# Substitutions in a nanobody designed against ribosomal protein bL17

The target is the bacterial large ribosomal subunit protein bL17: MRHRKAGKKLSRNASHRRALLRNLVTELLRHGRIKTTLAKAKAMQSVAEKMITLGKRGDLHARRQALSFIQSKDMVHELFDTIAARYADRHGGYTRVLKLGQRQGDAAHIAIIELVEEK

The starting nanobody, numbered sequentially rather than by an antibody scheme, is: QVQLVESGGGLVQPGRSLRLSCAASGYSISEYDMAWYRQAPGKQRELVASIELGEGTKYADSVKGRFTISRDNGKNTVYLQMNSLKPEDTAVYYCNVENLDYWGQGTQVTVSS

This is the structural model for those sequences.
Amino acid sequence: MRHRKAGKKLSRNASHRRALLRNLVTELLRHGRIKTTLAKAKAMQSVAEKMITLGKRGDLHARRQALSFIQSKDMVHELFDTIAARYADRHGGYTRVLKLGQRQGDAAHIAIIELVEEK
Amino acid sequence: QVQLVESGGGLVQPGRSLRLSCAASGYSISEYDMAWYRQAPGKQRELVASIELGEGTKYADSVKGRFTISRDNGKNTVYLQMNSLKPEDTAVYYCNVENLDYWGQGTQVTVSS
């Protein structure tokens, strides 16, 4: 009888995916856009928008909360002092996902996620 | 700045093996999904293998059972073990951080009798 080690692996995968999403959000904020799988782009989108919402609040509690997730002082500084200001008059929709079709080799769905530019 | 340096390519006969290495600097591979791609002349770059942060792996159908991707976080290095090489595997092989558009210079693999 096969042991249910797959369930334990899925739990570890979920934990590791959360850590990867932290890194993906940090890189999105650093570069303004990234290319990844569609599933990862969709999963990170809500987290990225939460971070921008924290930057718009701007208070110390929000800054500490963002720092606990992003773990880069320079990127939290950039988020709060520069990135969030771009969206002062916008209520959500700070990011968009652009589908790029299927990757050669394994047919995985690929996408770009990017920060929406304000005029 | 992220740097990726591929090595281990060369000219080999069909049926032989090669092991490619991708040494990374400027970030820790233990925090990212990593991938190998290849590009033959006149063809689109294609995924060969990927390894997820949680150790899940994926392979292109054309290399399943022959190639194995792995990582050594202590050496900050990703490997591609390539067995039973075929002339169709001839290409420049690139290491890539999946969520960034960063590519190394590539390493040439030529499989020819």
């Amino acid at each position: 009888m096969r042991h249910r080690k797959a369930g334990k692996k899925l739990s570890r995968n979920a934990s590791h995916r959360r850590a990867l999403l932290r890194n993906l959000v940090t890189e999105l904020l650093r570069h303004g856009r990234i290319k990844t799988t569609l599933a990862k782009a969709k999963a990170m989108q809500s987290v990225a928008e939460k971070m921008i919402t924290l930057g718009k609040r701007g208070d110390l509690h929000a800054r500490r909360q963002a720092l606990s997730f992003i773990q880069s002082k320079d990127m939290v500084h950039e988020l709060f002092d520069t990135i969030a200001a771009r969206y002062a008059d916008r209520h959500g929709g700070y990011t968009r996902v652009l589908k790029l079709g299927q990757r050669q080799g394994d047919a995985a769905h690929i996408a770009i996620i990017e920060l929406v530019e304000e005029k | 700045q992220v740097q990726l340096v591929e090595s281990g390519g060369g000219l080999v006969q069909p049926g032989r093996s090669l092991r490619l290495s991708c040494a990374a600097s400027g970030y820790s591979i233990s925090e990212y999904d990593m991938a190998w791609y290849r590009q033959a002349p006149g063809k689109q770059r294609e995924l060969v293998a990927s390894i997820e942060l949680g150790e899940g792996t994926k392979y292109a159908d054309s290399v399943k059972g022959r190639f194995t991707i792995s990582r050594d976080n202590g050496k900050n290095t990703v490997y591609l073990q390539m067995n039973s090489l075929k002339p169709e595997d001839t290409a420049v092989y690139y290491c890539n951080v999946e969520n960034l558009d960063y590519w190394g210079q590539g390493t040439q693999v030529t499989v020819s009798s």

All structures and effects described here are computed, not measured, with each design judged at its predicted binding interface.

## 1. Y32V

The CDR1 substitution Y32V is predicted to be neutral, and the starting design remains the incumbent. Both tyrosine and valine rest against target N23, suggesting that a small nonpolar side chain suffices in this arrangement.

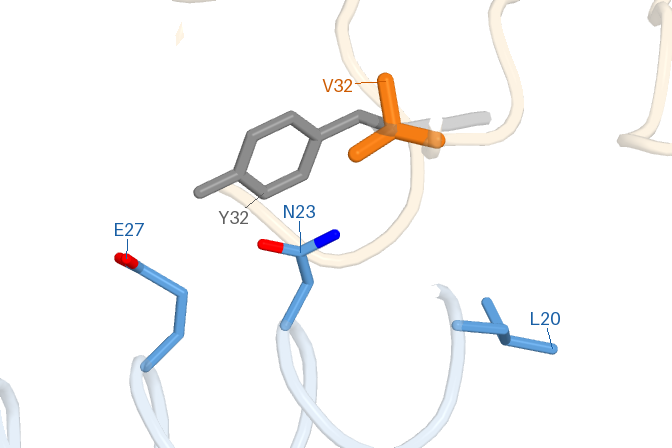
Y32V near target L20, N23 and E27, with the old side chain gray, the new one orange and target residues blue. In every panel, a dashed line is a polar contact in that particular model; the description keeps to bonds found in a majority of the models.

## 2. D33Y

D33Y, also in CDR1, scores far below the incumbent. The aspartate forms a salt bridge with target K40, whereas the mutant cannot be placed reliably on the target. Lost charge pairing and added bulk may both contribute.

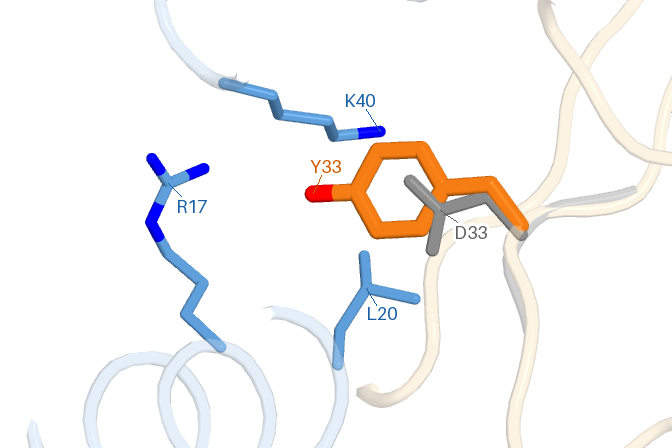
D33Y laid onto the earlier design's pose, with target R17, L20 and K40.

## 3. E98D

The predicted effect of E98D in CDR3 is negative. The glutamate pairs with both K40 and R103 of the target, but with aspartate the binding mode becomes uncertain. Because the charge is unchanged, the extra methylene of glutamate probably supplies necessary reach.

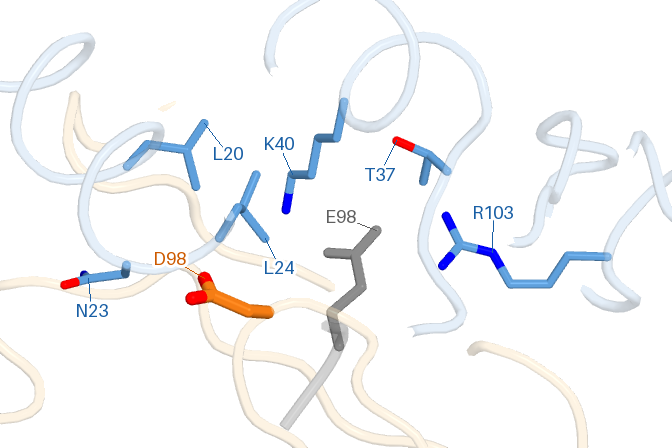
E98D with target L20, N23, L24, T37, K40 and R103.

## 4. L53D

In CDR2, L53D is computed to be strongly unfavorable. The leucine lies against H16 and L20 on a target helix, and the mutant has no dependable docked arrangement. A short, charged side chain is probably a poor cover for this partly nonpolar surface.

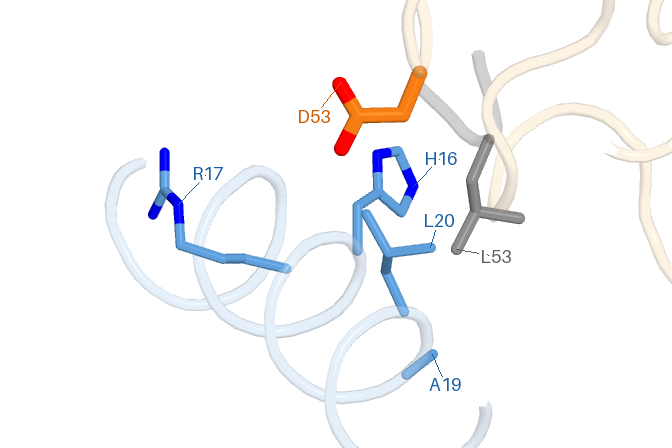
L53D with target H16, R17, A19 and L20.

## 5. L53V

L53V scores below the incumbent. Valine keeps the contact with target H16 but no longer reaches L20, which suggests that this position needs size as well as hydrophobicity.

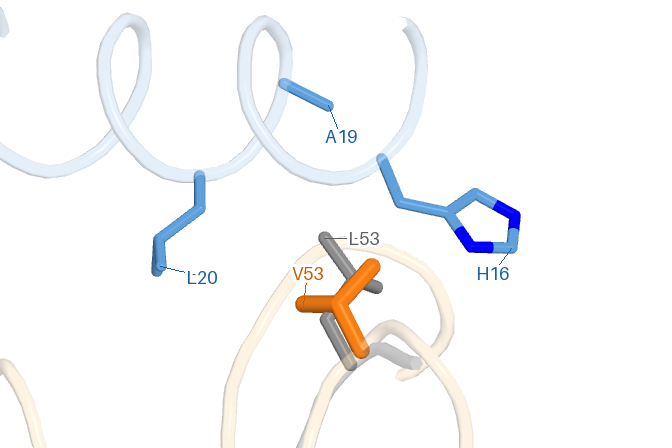
L53V with target H16, A19 and L20.

## 6. D33P

D33P is predicted to be highly deleterious. The carboxylate that pairs with target K40 is gone, and the model cannot settle on a complex. Proline also restricts the backbone, so the penalty may reflect loop shape as well as charge.

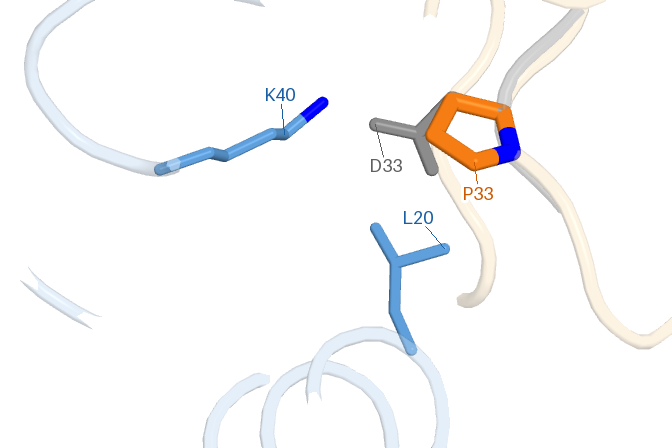
D33P laid onto the earlier design's pose, with target L20 and K40.

## 7. K58S

The CDR2 substitution K58S is computed to be unfavorable. The lysine only grazes target D106, yet serine leaves the docking uncertain. So faint a contact explains little, although attraction between the opposite charges may matter.

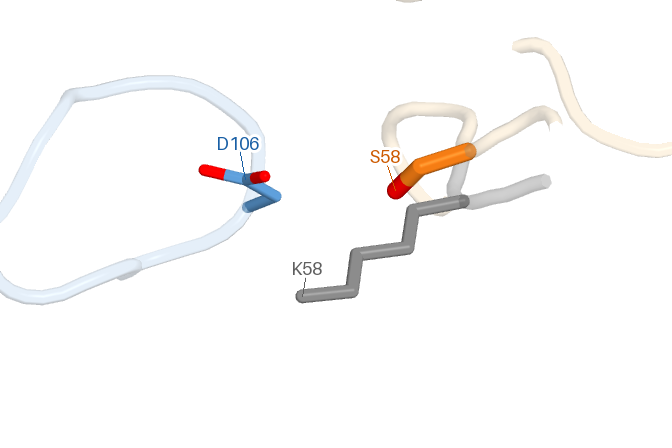
K58S with target D106.

## 8. E31S

E31S in CDR1 scores above the starting design and becomes the incumbent. Both residues hydrogen-bond to target N23 through their backbone, so this contact does not explain the gain. The smaller, uncharged side chain may let the nanobody seat differently, since several of its other contacts shift in this mutant.

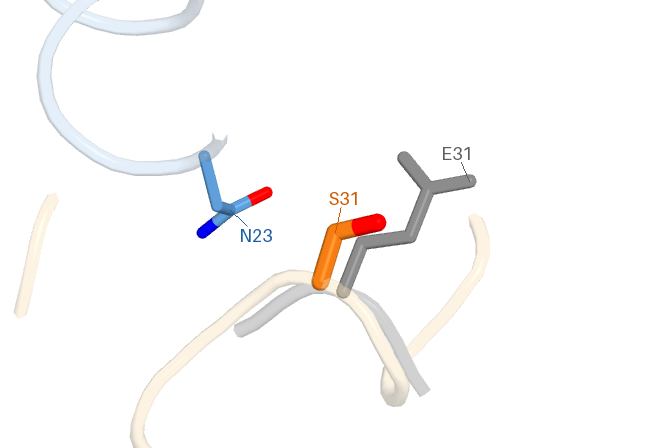
E31S beside target N23, with the old binder laid onto the new pose.

## 9. Y59W

Y59W in CDR2 scores about level with the incumbent, and is not retained. Either aromatic residue makes only marginal contact with target D106, so the larger ring apparently has little to engage.

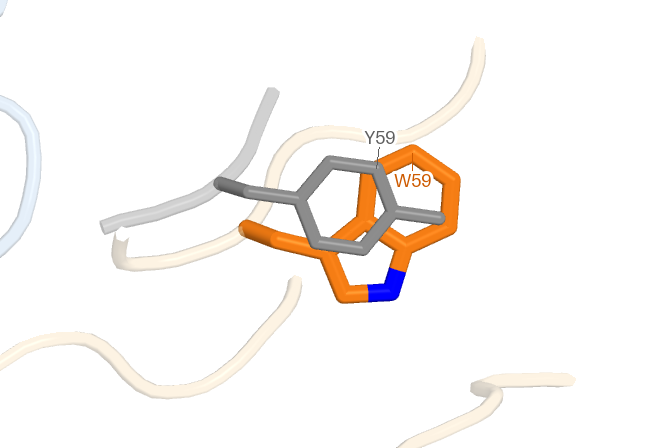
Y59W, with no target residue close enough to be drawn.

## 10. N99I

For N99I in CDR3, the predicted effect is negative. In the incumbent, the asparagine hydrogen-bonds to the backbone of target K35 through both its main chain and its side chain. Isoleucine loses these bonds and leans on target L24 instead. That nonpolar contact seems a poor exchange for polar pairing with a target strand.

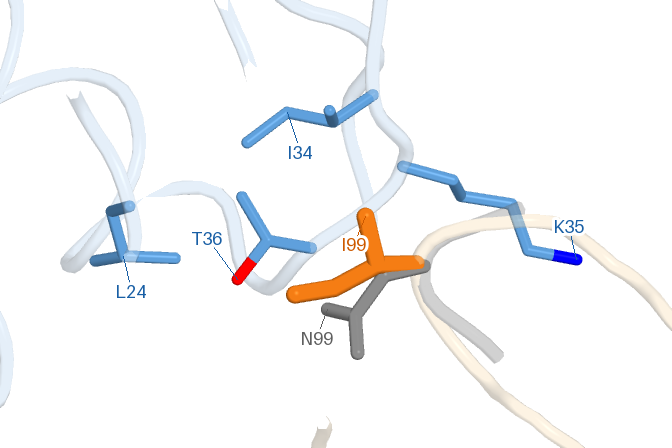
N99I with target L24, I34, K35 and T36.

## 11. Y32F

Y32F is predicted to be deleterious. With S31 in place, the binder's tyrosine lies against target E27 and hydrogen-bonds to it. Phenylalanine touches target N23 and E27 but cannot make that bond. The hydroxyl therefore appears to matter now, unlike in the starting design, where valine is tolerated.

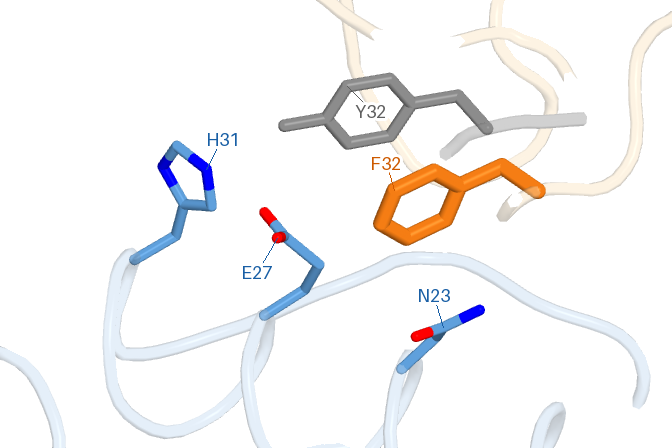
Y32F with target N23, E27 and H31.

## 12. K58E

K58E scores far below the incumbent. The lysine now sits close to the like-charged target R103, so an acid might seem suitable, but the mutant yields no trustworthy complex. One reading that also fits K58S is that nearby target D106 favors a positive charge and repels a negative one, although the contacts do not establish this.

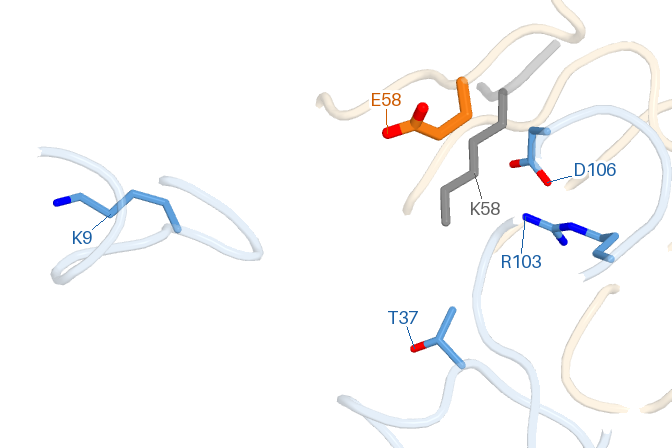
K58E with target K9, T37, R103 and D106.

## 13. G54Q

The predicted effect of G54Q in CDR2 is strongly negative. The glycine has no persistent target contact, yet glutamine leaves the nanobody's placement unresolved. No lost interaction accounts for this; the loop may need glycine's backbone freedom or lack room for a side chain.

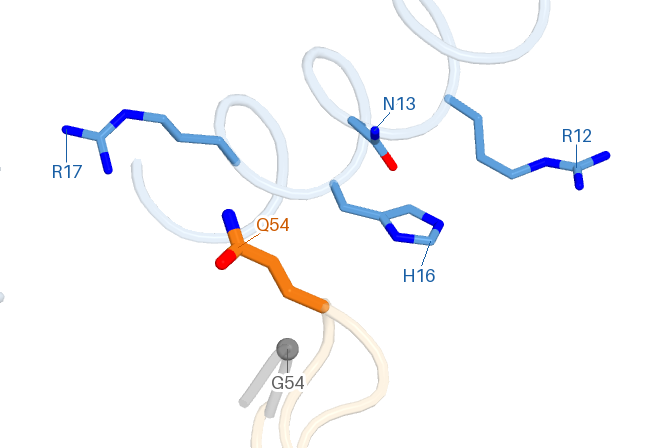
G54Q with target R12, N13, H16 and R17.

## 14. L53Y

L53Y is computed to be favorable and joins S31 in the new incumbent. After E31S, the leucine only brushes target L20, N23 and K40, whereas tyrosine sits firmly against L20 and N23. Taken with the aspartate and valine mutants, this suggests that the helix surface rewards a large, mostly nonpolar side chain.

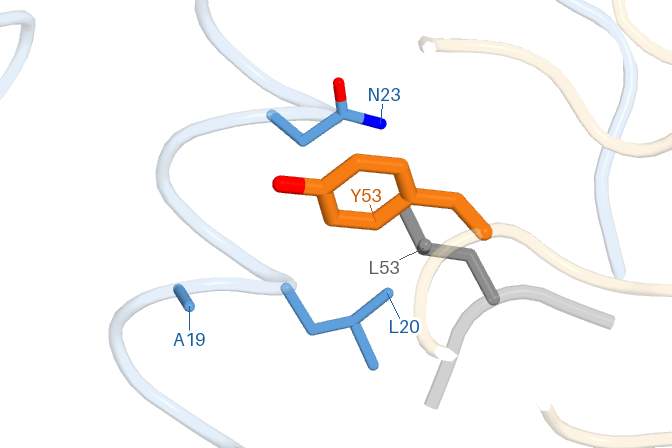
L53Y with target A19, L20 and N23.

## 15. L100Y

L100Y in CDR3 is predicted to be highly deleterious. Leucine rests on target H31, while tyrosine instead contacts and hydrogen-bonds to target E27. The new bond evidently does not compensate, perhaps because the H31 contact is lost or because the ring competes with binder Y32 for E27.

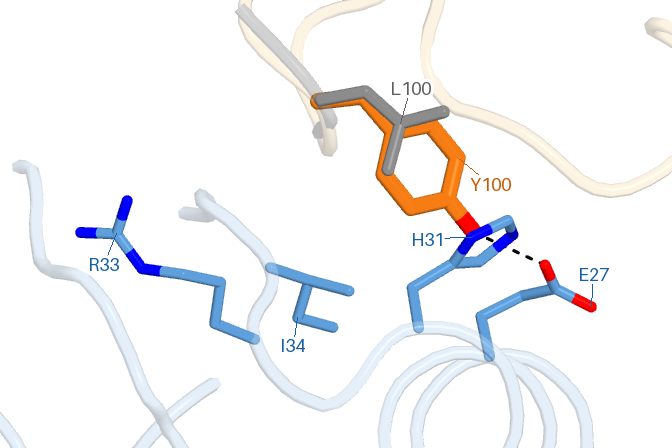
L100Y with target E27, H31, R33 and I34.

## 16. S50E

S50E in CDR2 is predicted to be beneficial, and the incumbent now carries S31, E50 and Y53. Serine makes no lasting target contact, but glutamate forms a salt bridge with target R103. The new charge pair plausibly drives the gain, which comes even though binder D33 loses its bridge to target K40.

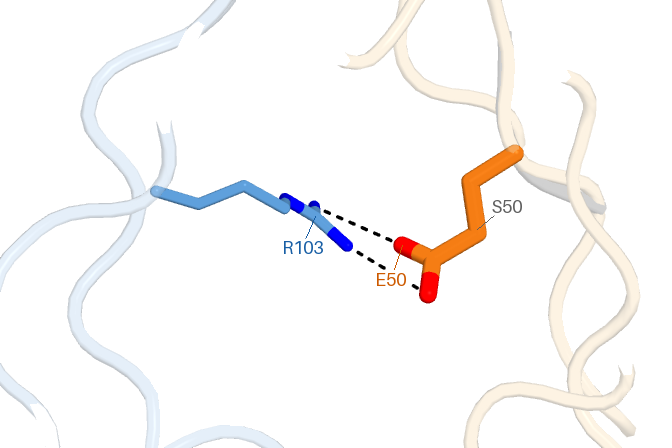
S50E with target R103.

## 17. Y32T

Y32T scores below the incumbent and is discarded. The tyrosine lies against target E27 and hydrogen-bonds to both E27 and H31, whereas threonine holds no stable contact. Elsewhere, binder Y27 and Q44 gain hydrogen bonds to target E27 and Q104, respectively, and binder D33 regains its bridge to target K40, without offsetting the loss. The hydroxyl probably needs tyrosine's length to reach its partners.

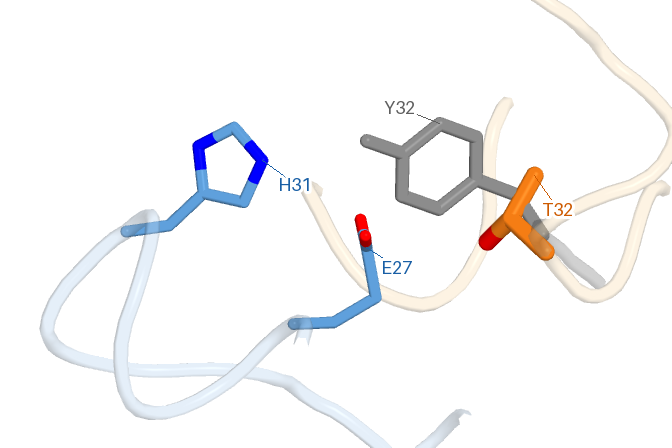
Y32T with target E27 and H31.

## The final design and what bL17 favors

The best design combines E31S, S50E and L53Y. It scores far above the starting nanobody, and its interface is predicted with confidence.

Its sequence is: QVQLVESGGGLVQPGRSLRLSCAASGYSISSYDMAWYRQAPGKQRELVAEIEYGEGTKYADSVKGRFTISRDNGKNTVYLQMNSLKPEDTAVYYCNVENLDYWGQGTQVTVSS

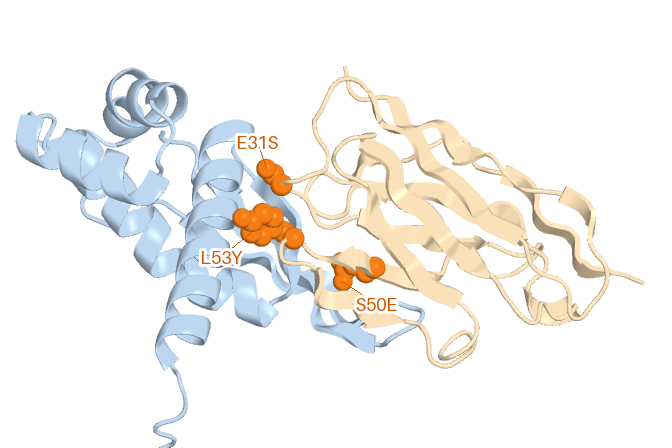
The final complex, with the target pale blue, the binder pale orange and side chains that differ from the start as orange spheres.

The predictions favor acidic side chains that reach the target's basic residues. Binder E50 and E98 pair with target R103, binder E98 and D101 with target K35, and binder E52 with target K40. Length appears to matter at position 98, where glutamate outperforms aspartate. Acid is not favored everywhere, however: it is strongly penalized at positions 53 and 58, and serine is preferred to glutamate at 31.

Along the target's helical surface, the models favor tyrosine at binder position 53, covering L20 and N23, and tyrosine at 32, bonding to E27 and H31. Binder L100 also rests on target H31, and the polar binder N99 pairs with the backbone of target K35. In the framework, binder Y37, E46, L47 and A60 meet the target segment from R103 to D106, although no mutant tests them.

The predictions disfavor shrinking position 53, removing the hydroxyl or reach of Y32 in the final arrangement, placing isoleucine at 99 or tyrosine at 100, and putting tyrosine or proline at 33. They also favor keeping binder G54 and K58, whose sparse contacts understate their sensitivity to substitution.